The target is the plasmid stabilization system protein ParE from Hyphomicrobiales: MAVTVVYKRAAEAEITDIVEYHEAQRPGVGVAFLDELRRIEAHLQQNPALYHEVMPGIRRAPLRRFPYGVFYLIENGQVVVLACFHLRRAPRPHMELKAR

The starting binder is a nanobody (VHH), numbered sequentially along its chain: QVQLVESGGGSVQAGGSLRLSCAASGQTRSLRYQGWFRQAPGKEREGVAALDRSGGTRYYADSVKGRFTVSLDNAKNTVYLQMNSLKPEDTALYYCAAGFLDVEDVLESGTYSYWGQGTQVTVSA

Predicted complex (target, then binder):
């Protein structure tokens, strides 16, 4: 049975902001970011536990060509993306991510 | 960046039909979901229909099932809402919306990041 990857509203908003930021700097870069995100989705659909936990119950998938991480959990056999933010910034608190 | 432009609104008698169009431009190949919402004066915006661009799955509010059909013409980057058997309660400003990601509720307005300006549909008794 295929695993679904779904995004919390806060994660969707963060990703859209990232796309808009990069497109404003250089057309096509936001598209490249989304292409990498789709690749991560495909990996997670095959193996939700592919990336290691960085907080209790929360895992991080880094993008290869962009300094962002996708933060997710596995719930009821599905992948729920909680956040996407810059890897060099201070991590969000565990309670903030869980509240999403 | 995605721009959405609705058209096809107008006035029609109850029982009639209208087809709304939503022309998309910009980063359209990256879009995952496109949806239709409506807002009557003094009411909250509500989801009407949505389309998953990757799998073609279509979603409808209970109030419009069997009467409305959402479809996509990829060549024109245009999503349509075919509205049949129109009722006075369908009178509203209709908005097209779009987003990049698979979210849990495609008929919730907070799910979408890009919006059109709206097209008015008026159904007379």
């Amino acid at each position: 049975m295929a695993v679904t990857v779904v995004y919390k509203r806060a994660a969707e908003a963060e990703i859209t902001d990232i796309v808009e930021y990069h497109e404003a700097q250089r057309p096509g870069v936001g598209v490249a970011f989304l292409d990498e995100l789709r690749r991560i989705e495909a990996h997670l659909q095959q193996n939700p536990a592919l990336y290691h936990e960085v907080m209790p119950g929360i895992r991080r998938a880094p993008l290869r060509r962009f300094p962002y991480g996708v933060f997710y959990l596995i719930e009821n056999g599905q992948v729920v993306v909680l956040a996407c933010f810059h890897l060099r910034r201070a991590p969000r608190p565990h309670m903030e991510l869980k509240a999403r | 960046q995605v721009q959405l432009v609705e058209s096809g609104g107008g006035s029609v008698q109850a029982g009639g039909s209208l087809r709304l169009s939503c022309a998309a431009s910009g980063q359209t190949r990256s879009l995952r979901y496109q949806g239709w919402f409506r807002q009557a004066p003094g009411k909250e915006r509500e989801g009407v229909a949505a389309l998953d661009r990757s799998g073609g799955t279509r979603y409808y509010a209970d109030s419009v099932k069997g009467r409305f059909t959402v479809s996509l013409d990829n060549a024109k980057n245009t999503v349509y809402l075919q509205m049949n058997s129109l009722k006075p309660e369908d009178t509203a400003l209709y908005y097209c919306a779009a987003g990049f990601l698979d979210v849990e509720d495609v008929l919730e307005s907070g799910t979408y990041s890009y919006w059109g300006q709206g097209t008015q549909v008026t159904v007379s008794a």

The site on ParE combines a strand carrying Val6 and Tyr7 with helical surfaces spanning Arg9 to Ala24 and Val31 to Glu41. The nanobody meets it mainly through CDR3, with further contacts from CDR1 and its N-terminus. All structures here come from a model, and all effects on binding are computed from them rather than measured. Each round alters the current lead, the best design so far, and is compared with it.

What does Leu101Ile + Ser113Val do in CDR3? It is expected to reduce affinity sharply. In the starting design, Leu101 rests against target Tyr7, Glu12 and Ile15, while Ser113 hydrogen bonds to target Glu12 and Thr16. Valine has no hydroxyl for those bonds, and isoleucine branches closer to the backbone than leucine. Either change could matter, and the model finds no reliable placement for the variant.

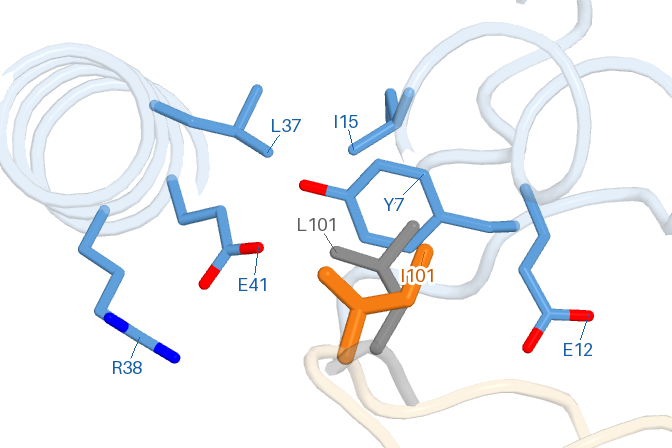
Leu101Ile is shown near target Tyr7, Glu12 and Ile15, with the old side chain gray, the new one orange and target residues blue. Throughout, dashed lines are the polar contacts of just the one model drawn; the text follows the consensus of the predictions, so the two can differ.

How does Gly110Tyr + Tyr114His fare? By the model, this variant is far less likely to bind. The backbone of binder Gly110 hydrogen bonds to target Arg9, and binder Tyr114 lies against target Thr16 and Glu20, hydrogen bonding to the latter. The shorter histidine may not reach as well, but the new pose is uncertain and the two effects cannot be separated.

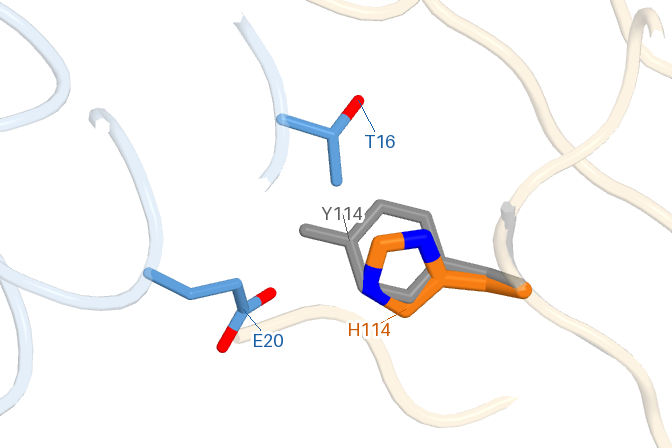
Tyr114His is overlaid on the earlier pose beside target Thr16 and Glu20.

What comes of Arg32Asp + Leu101Trp? The pair is expected to hurt badly. Arg32, in CDR1, has no lasting contact with the target at this stage, so no listed interaction explains what reversing its charge does. Tryptophan may be too bulky for leucine's place by target Tyr7, Glu12 and Ile15, although no dependable pose confirms this.

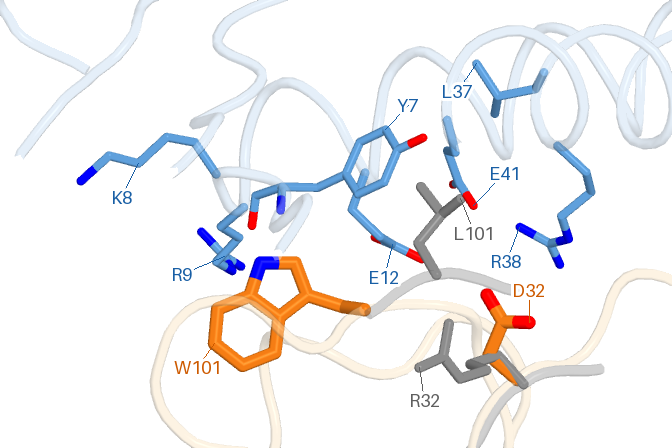
Arg32Asp + Leu101Trp is overlaid on the earlier pose near target Tyr7, Glu12, Arg38 and Glu41.

Where does Leu101Lys + Val103Ile lead? Predicted affinity falls steeply. Both original side chains touch target Glu12, so lysine might seem a natural partner for that acid. However, target Arg38 is also nearby and could repel it, while isoleucine adds bulk at binder position 103. The model cannot settle on a pose, leaving both explanations tentative.

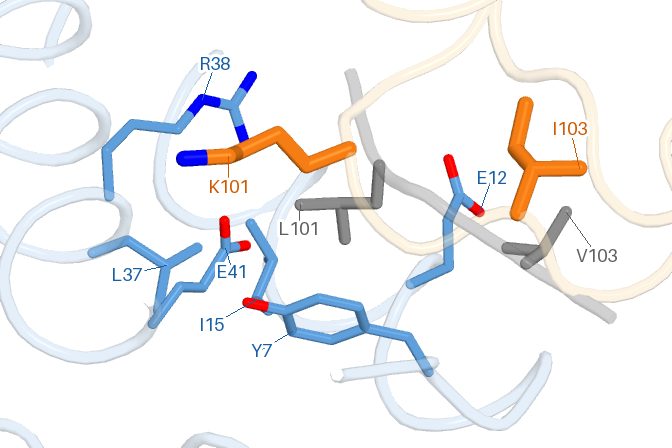
Leu101Lys + Val103Ile is overlaid on the earlier pose near target Tyr7, Glu12 and Arg38.

What is the effect of Phe100Asp alone? It is expected to reduce affinity greatly. This CDR3 phenylalanine covers target Val19 and Leu34, and its backbone hydrogen bonds to target Arg38. No convincing complex emerges with aspartate, probably because a small, charged group is a poor substitute for a ring on that hydrophobic patch.

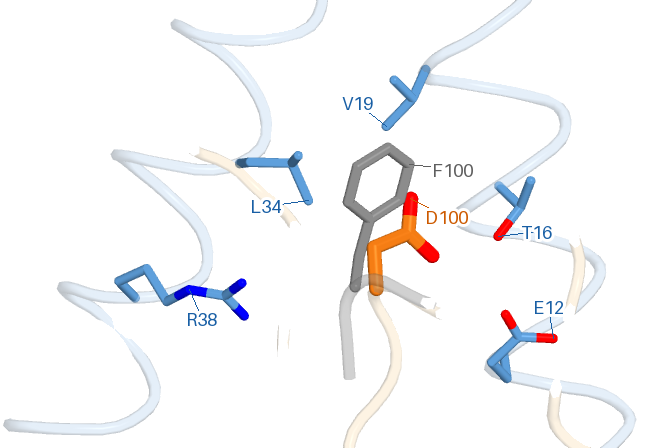
Phe100Asp is overlaid on the earlier pose near target Val19, Leu34 and Arg38.

How about Gly110Arg? It is expected to make little difference, and the current lead stays. Glycine's backbone hydrogen bond to target Arg9 gives way to packing against the same residue. The trade appears even, and suggests that this binder position has room for a long side chain.

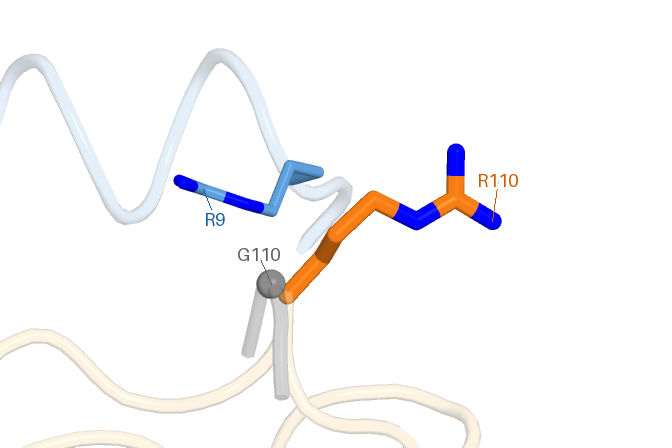
Gly110Arg is shown beside target Arg9.

What happens with Leu101Phe + Val103Phe? The model makes binding much less likely. Two rigid rings replace the aliphatic side chains that meet target Glu12 and, for Leu101, target Tyr7 and Ile15. Crowding is a plausible cause, but the variant has no trustworthy pose to show which ring is responsible.

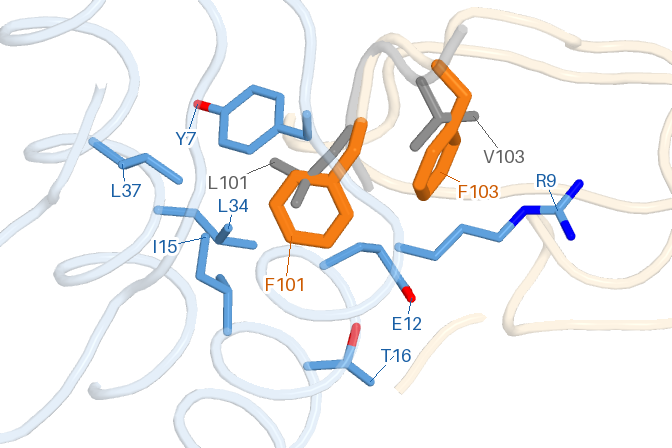
Leu101Phe + Val103Phe is shown near target Tyr7, Arg9, Glu12 and Ile15.

And with Phe100Met + Gly110Val? This combination is expected to hurt, and its placement is uncertain. Methionine stays hydrophobic but lacks the flat face that phenylalanine offers target Val19 and Leu34. Branched valine may also restrict the binder backbone where it bonds to target Arg9.

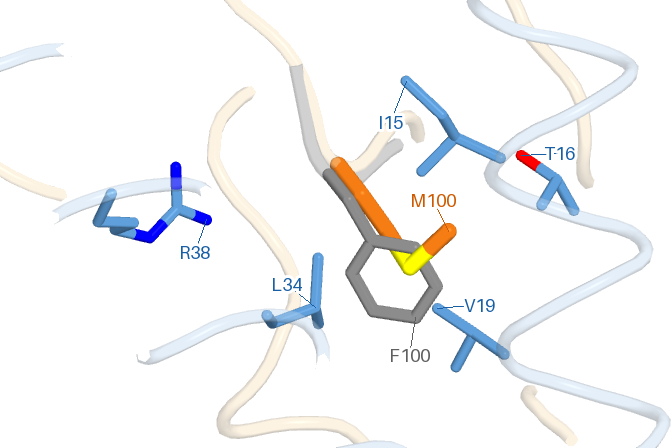
Phe100Met is shown near target Val19, Leu34 and Arg38.

What does Ser30Tyr do in CDR1? It is expected to reduce affinity. Binder Ser30 hydrogen bonds to target Arg38 through its backbone, which tyrosine could do in principle. The large ring may keep the loop from approaching that helix closely enough, though the model offers no firm pose as evidence.

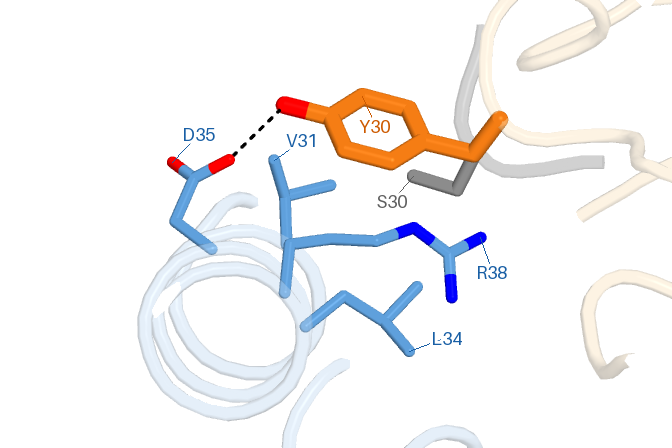
Ser30Tyr is shown beside target Val31, Leu34, Asp35 and Arg38.

How does Ser30Gly + Leu101Tyr compare? It is much less likely to bind, by the model, and has no well-defined pose. Glycine may loosen the CDR1 backbone that bonds to target Arg38. Tyrosine is another aromatic at binder position 101, and may fit poorly by target Tyr7 and Ile15, but like the earlier rings it is not tested alone.

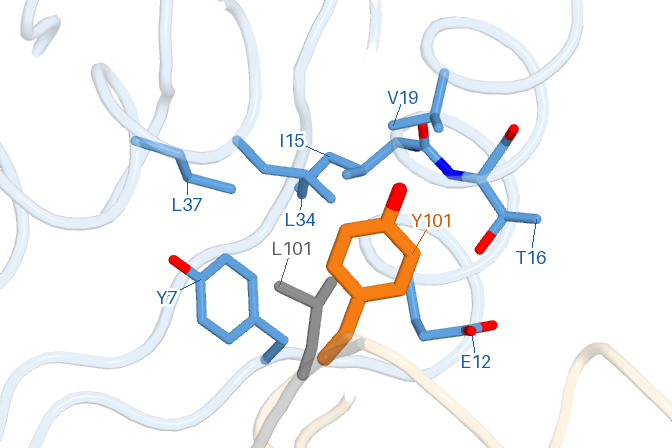
Leu101Tyr is overlaid on the earlier pose near target Tyr7, Glu12 and Ile15.

What follows from Leu101Ala + Val103Gly? A large loss of affinity is predicted. These replacements trim away side chains that touch target Tyr7, Glu12 and Ile15, and add no polar group in return. With the pose unresolved, the simplest inference is that too little remains to hold this part of CDR3.

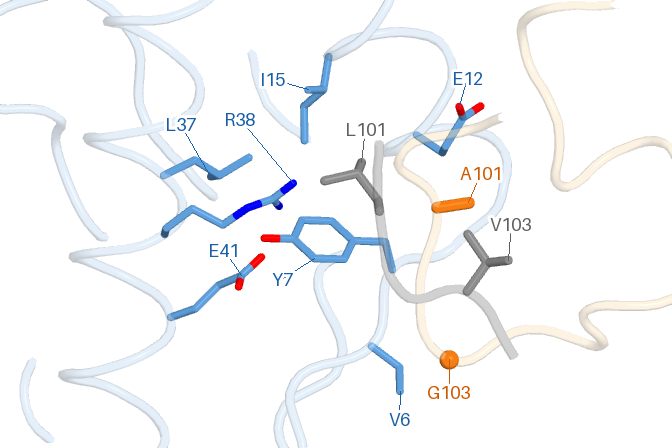
Leu101Ala + Val103Gly is overlaid on the earlier pose near target Tyr7, Glu12 and Ile15.

What is the result of Leu101Asn + Asp102Phe? It is expected to enhance affinity, and it becomes the current lead. Binder Asn101 gives up leucine's contact with target Ile15 but still lies against Tyr7 and Glu12. Its amide hydrogen bonds to target Glu12 and Arg38, and its backbone also bonds to Glu12. An amide can both donate and accept, which suits a spot between an acid and a base. Binder Phe102 keeps the backbone pairing with target Tyr7 and adds packing on target Thr4 and Val6.

Elsewhere, the backbone of binder Phe100 gains a bond to target Glu12, and binder Arg32 forms a salt bridge with target Glu41 while nearing the like-charged Arg38. The bonds from binder Gly110 to target Arg9 and from binder Ser113 to target Glu12 disappear. Both replacements plausibly contribute, and neither is isolated.

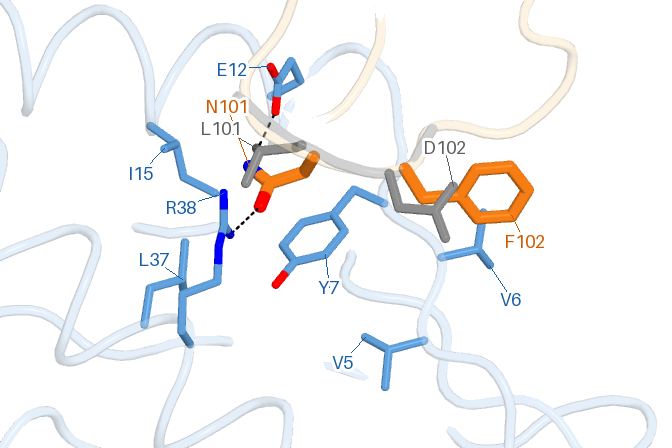
Leu101Asn + Asp102Phe is shown with target Val6, Tyr7, Glu12 and Arg38.

On this lead, what does Phe100Tyr + Tyr114Glu do? It is expected to hurt severely, and no reliable complex forms in the model. Position 100 merely gains a hydroxyl on the ring that meets target Thr16, Val19 and Leu34. Position 114 loses its packing and hydrogen-bonding ring and puts an acid beside target Glu20. Charge repulsion there is the likelier cause, though this round cannot establish it.

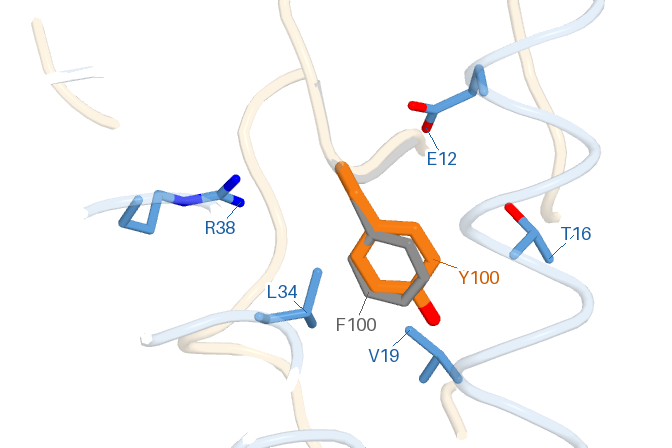
Phe100Tyr is shown near target Thr16, Val19 and Leu34.

How does Arg32Phe + Phe100Val turn out? Binding becomes far less likely, by the model. Removing binder Arg32 ends its unfavorable closeness to target Arg38, but also forfeits the salt bridge to target Glu41. Valine is probably too short to span target Thr16, Val19 and Leu34. The pose is too uncertain to apportion the loss.

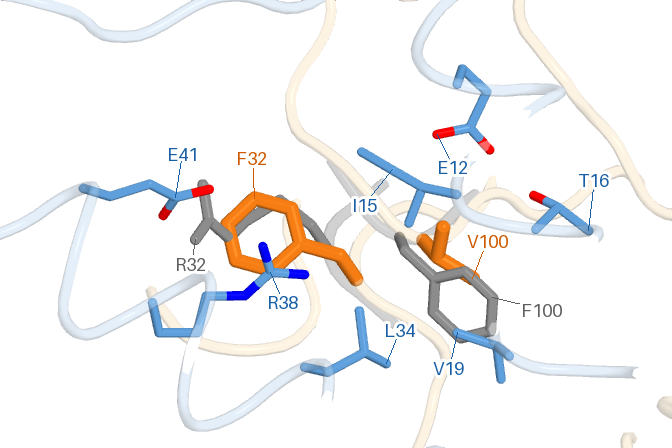
Arg32Phe + Phe100Val is shown near target Val19, Leu34, Arg38 and Glu41.

What does Val103Gly do by itself? Predicted affinity is essentially unchanged, so the current lead keeps valine. That side chain rests on target Tyr7, Arg9 and Glu12, whereas glycine only grazes target Val6 and Tyr7, and binder Glu104 picks up contact with target Lys8. Valine thus seems dispensable here. This points toward Leu101Ala as the problem in the earlier pairing, although the surrounding sequence has since changed.

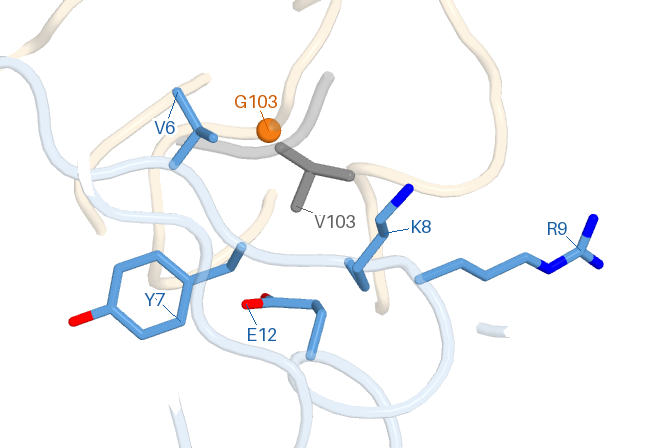
Val103Gly is shown beside target Val6, Tyr7, Lys8, Arg9 and Glu12.

What about Gly99Lys + Phe100Tyr? The pair is expected to help, and both replacements are carried forward. Binder Tyr100 preserves the backbone bonds to target Glu12 and Arg38 and the packing on Thr16, Val19 and Leu34. Binder Lys99, like the glycine before it, only brushes target Glu12, and binder Gln27 loses a hydrogen bond to target Glu23. These contacts do not explain the gain, though attraction between lysine and Glu12 may contribute. Since tyrosine is accommodated here, Tyr114Glu looks more responsible for the earlier loss.

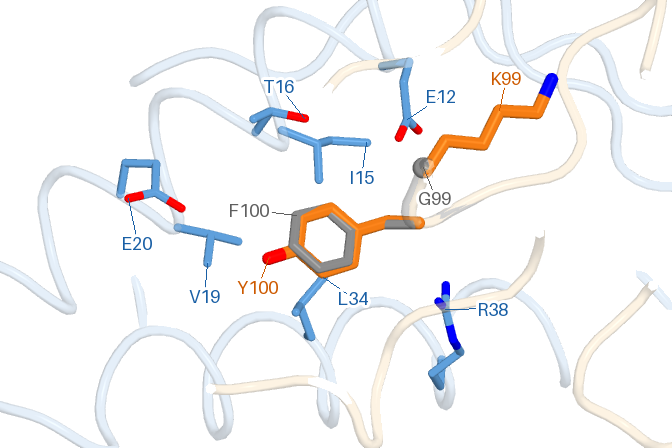
Gly99Lys + Phe100Tyr is shown near target Glu12, Thr16, Val19 and Leu34.

Where does Tyr100Gln + Ser113Thr leave the design? It is expected to reduce affinity markedly, with no dependable pose. Glutamine takes the binder's aromatic ring away from target Val19 and Leu34. Threonine retains a hydroxyl, but its extra methyl could disturb serine's close, hydrogen-bonded fit against target Thr16. Losing the ring matches the other nonaromatic results at position 100, without clearing the threonine.

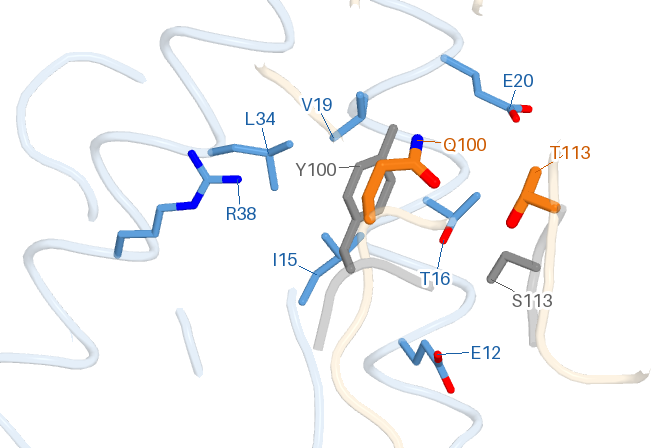
Tyr100Gln + Ser113Thr is shown near target Thr16, Val19 and Leu34.

What does Val103Ser do? It is expected to enhance affinity, and it joins the current lead. Serine gives up valine's packing on target Tyr7, Arg9 and Glu12 and makes only glancing contact with target Val6 and Tyr7. Meanwhile, binder Lys99 now settles against target Glu12, so the benefit may be indirect. Glycine's neutral result comes from a lead without Lys99, so the two do not show whether serine's hydroxyl matters.

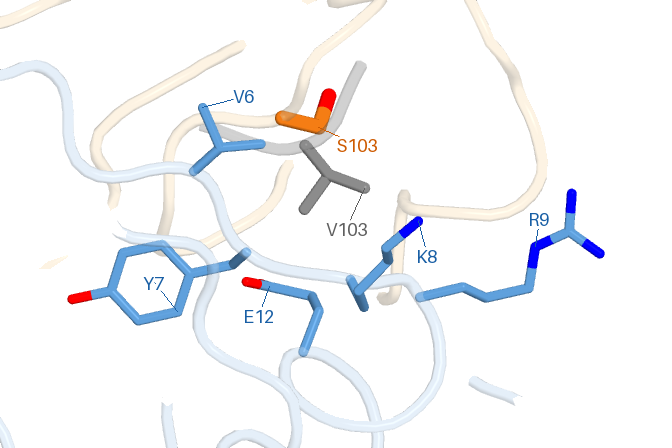
Val103Ser is shown beside target Val6, Tyr7, Lys8, Arg9 and Glu12.

The best design overall carries Gly99Lys + Phe100Tyr + Leu101Asn + Asp102Phe + Val103Ser. It is predicted to bind far better than the start, with a confidently modelled interface.

Its sequence is: QVQLVESGGGSVQAGGSLRLSCAASGQTRSLRYQGWFRQAPGKEREGVAALDRSGGTRYYADSVKGRFTVSLDNAKNTVYLQMNSLKPEDTALYYCAAKYNFSEDVLESGTYSYWGQGTQVTVSA

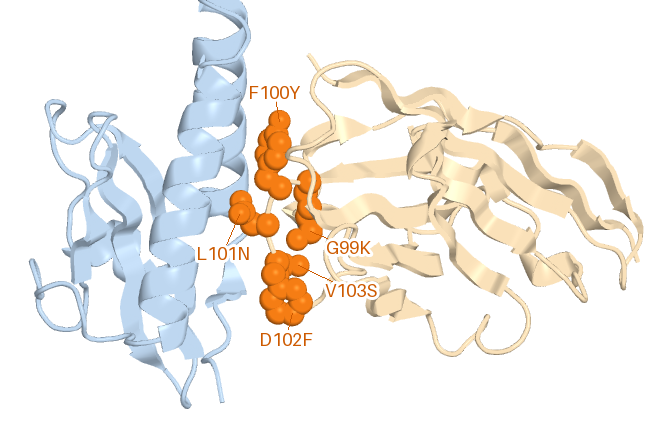
The final complex shows the target in pale blue, the binder in pale orange and the changed side chains as orange spheres.

Against ParE, the predictions favor an interface centered on binder positions 100 to 102. Position 100 suits an aromatic ring, tyrosine or phenylalanine, over target Val19 and Leu34. Asparagine at 101 bridges target Glu12 and Arg38, and is favored together with phenylalanine at 102, which covers target Thr4 and Val6 while pairing its backbone with Tyr7. On either side, the preferred combination has lysine at 99, near target Glu12, and a small serine at 103.

Around that core, the predictions favor retaining binder Ser30 by target Arg38, Arg32 opposite target Glu41, Ser113 on target Thr16 and Tyr114 against target Glu20. They argue against aspartate at 100 and tyrosine at 30, each tested alone. With less certainty, because these come in pairs, they also disfavor other nonaromatic residues at 100, rings, lysine, isoleucine or alanine at 101, added bulk at 103, and an acid at 114.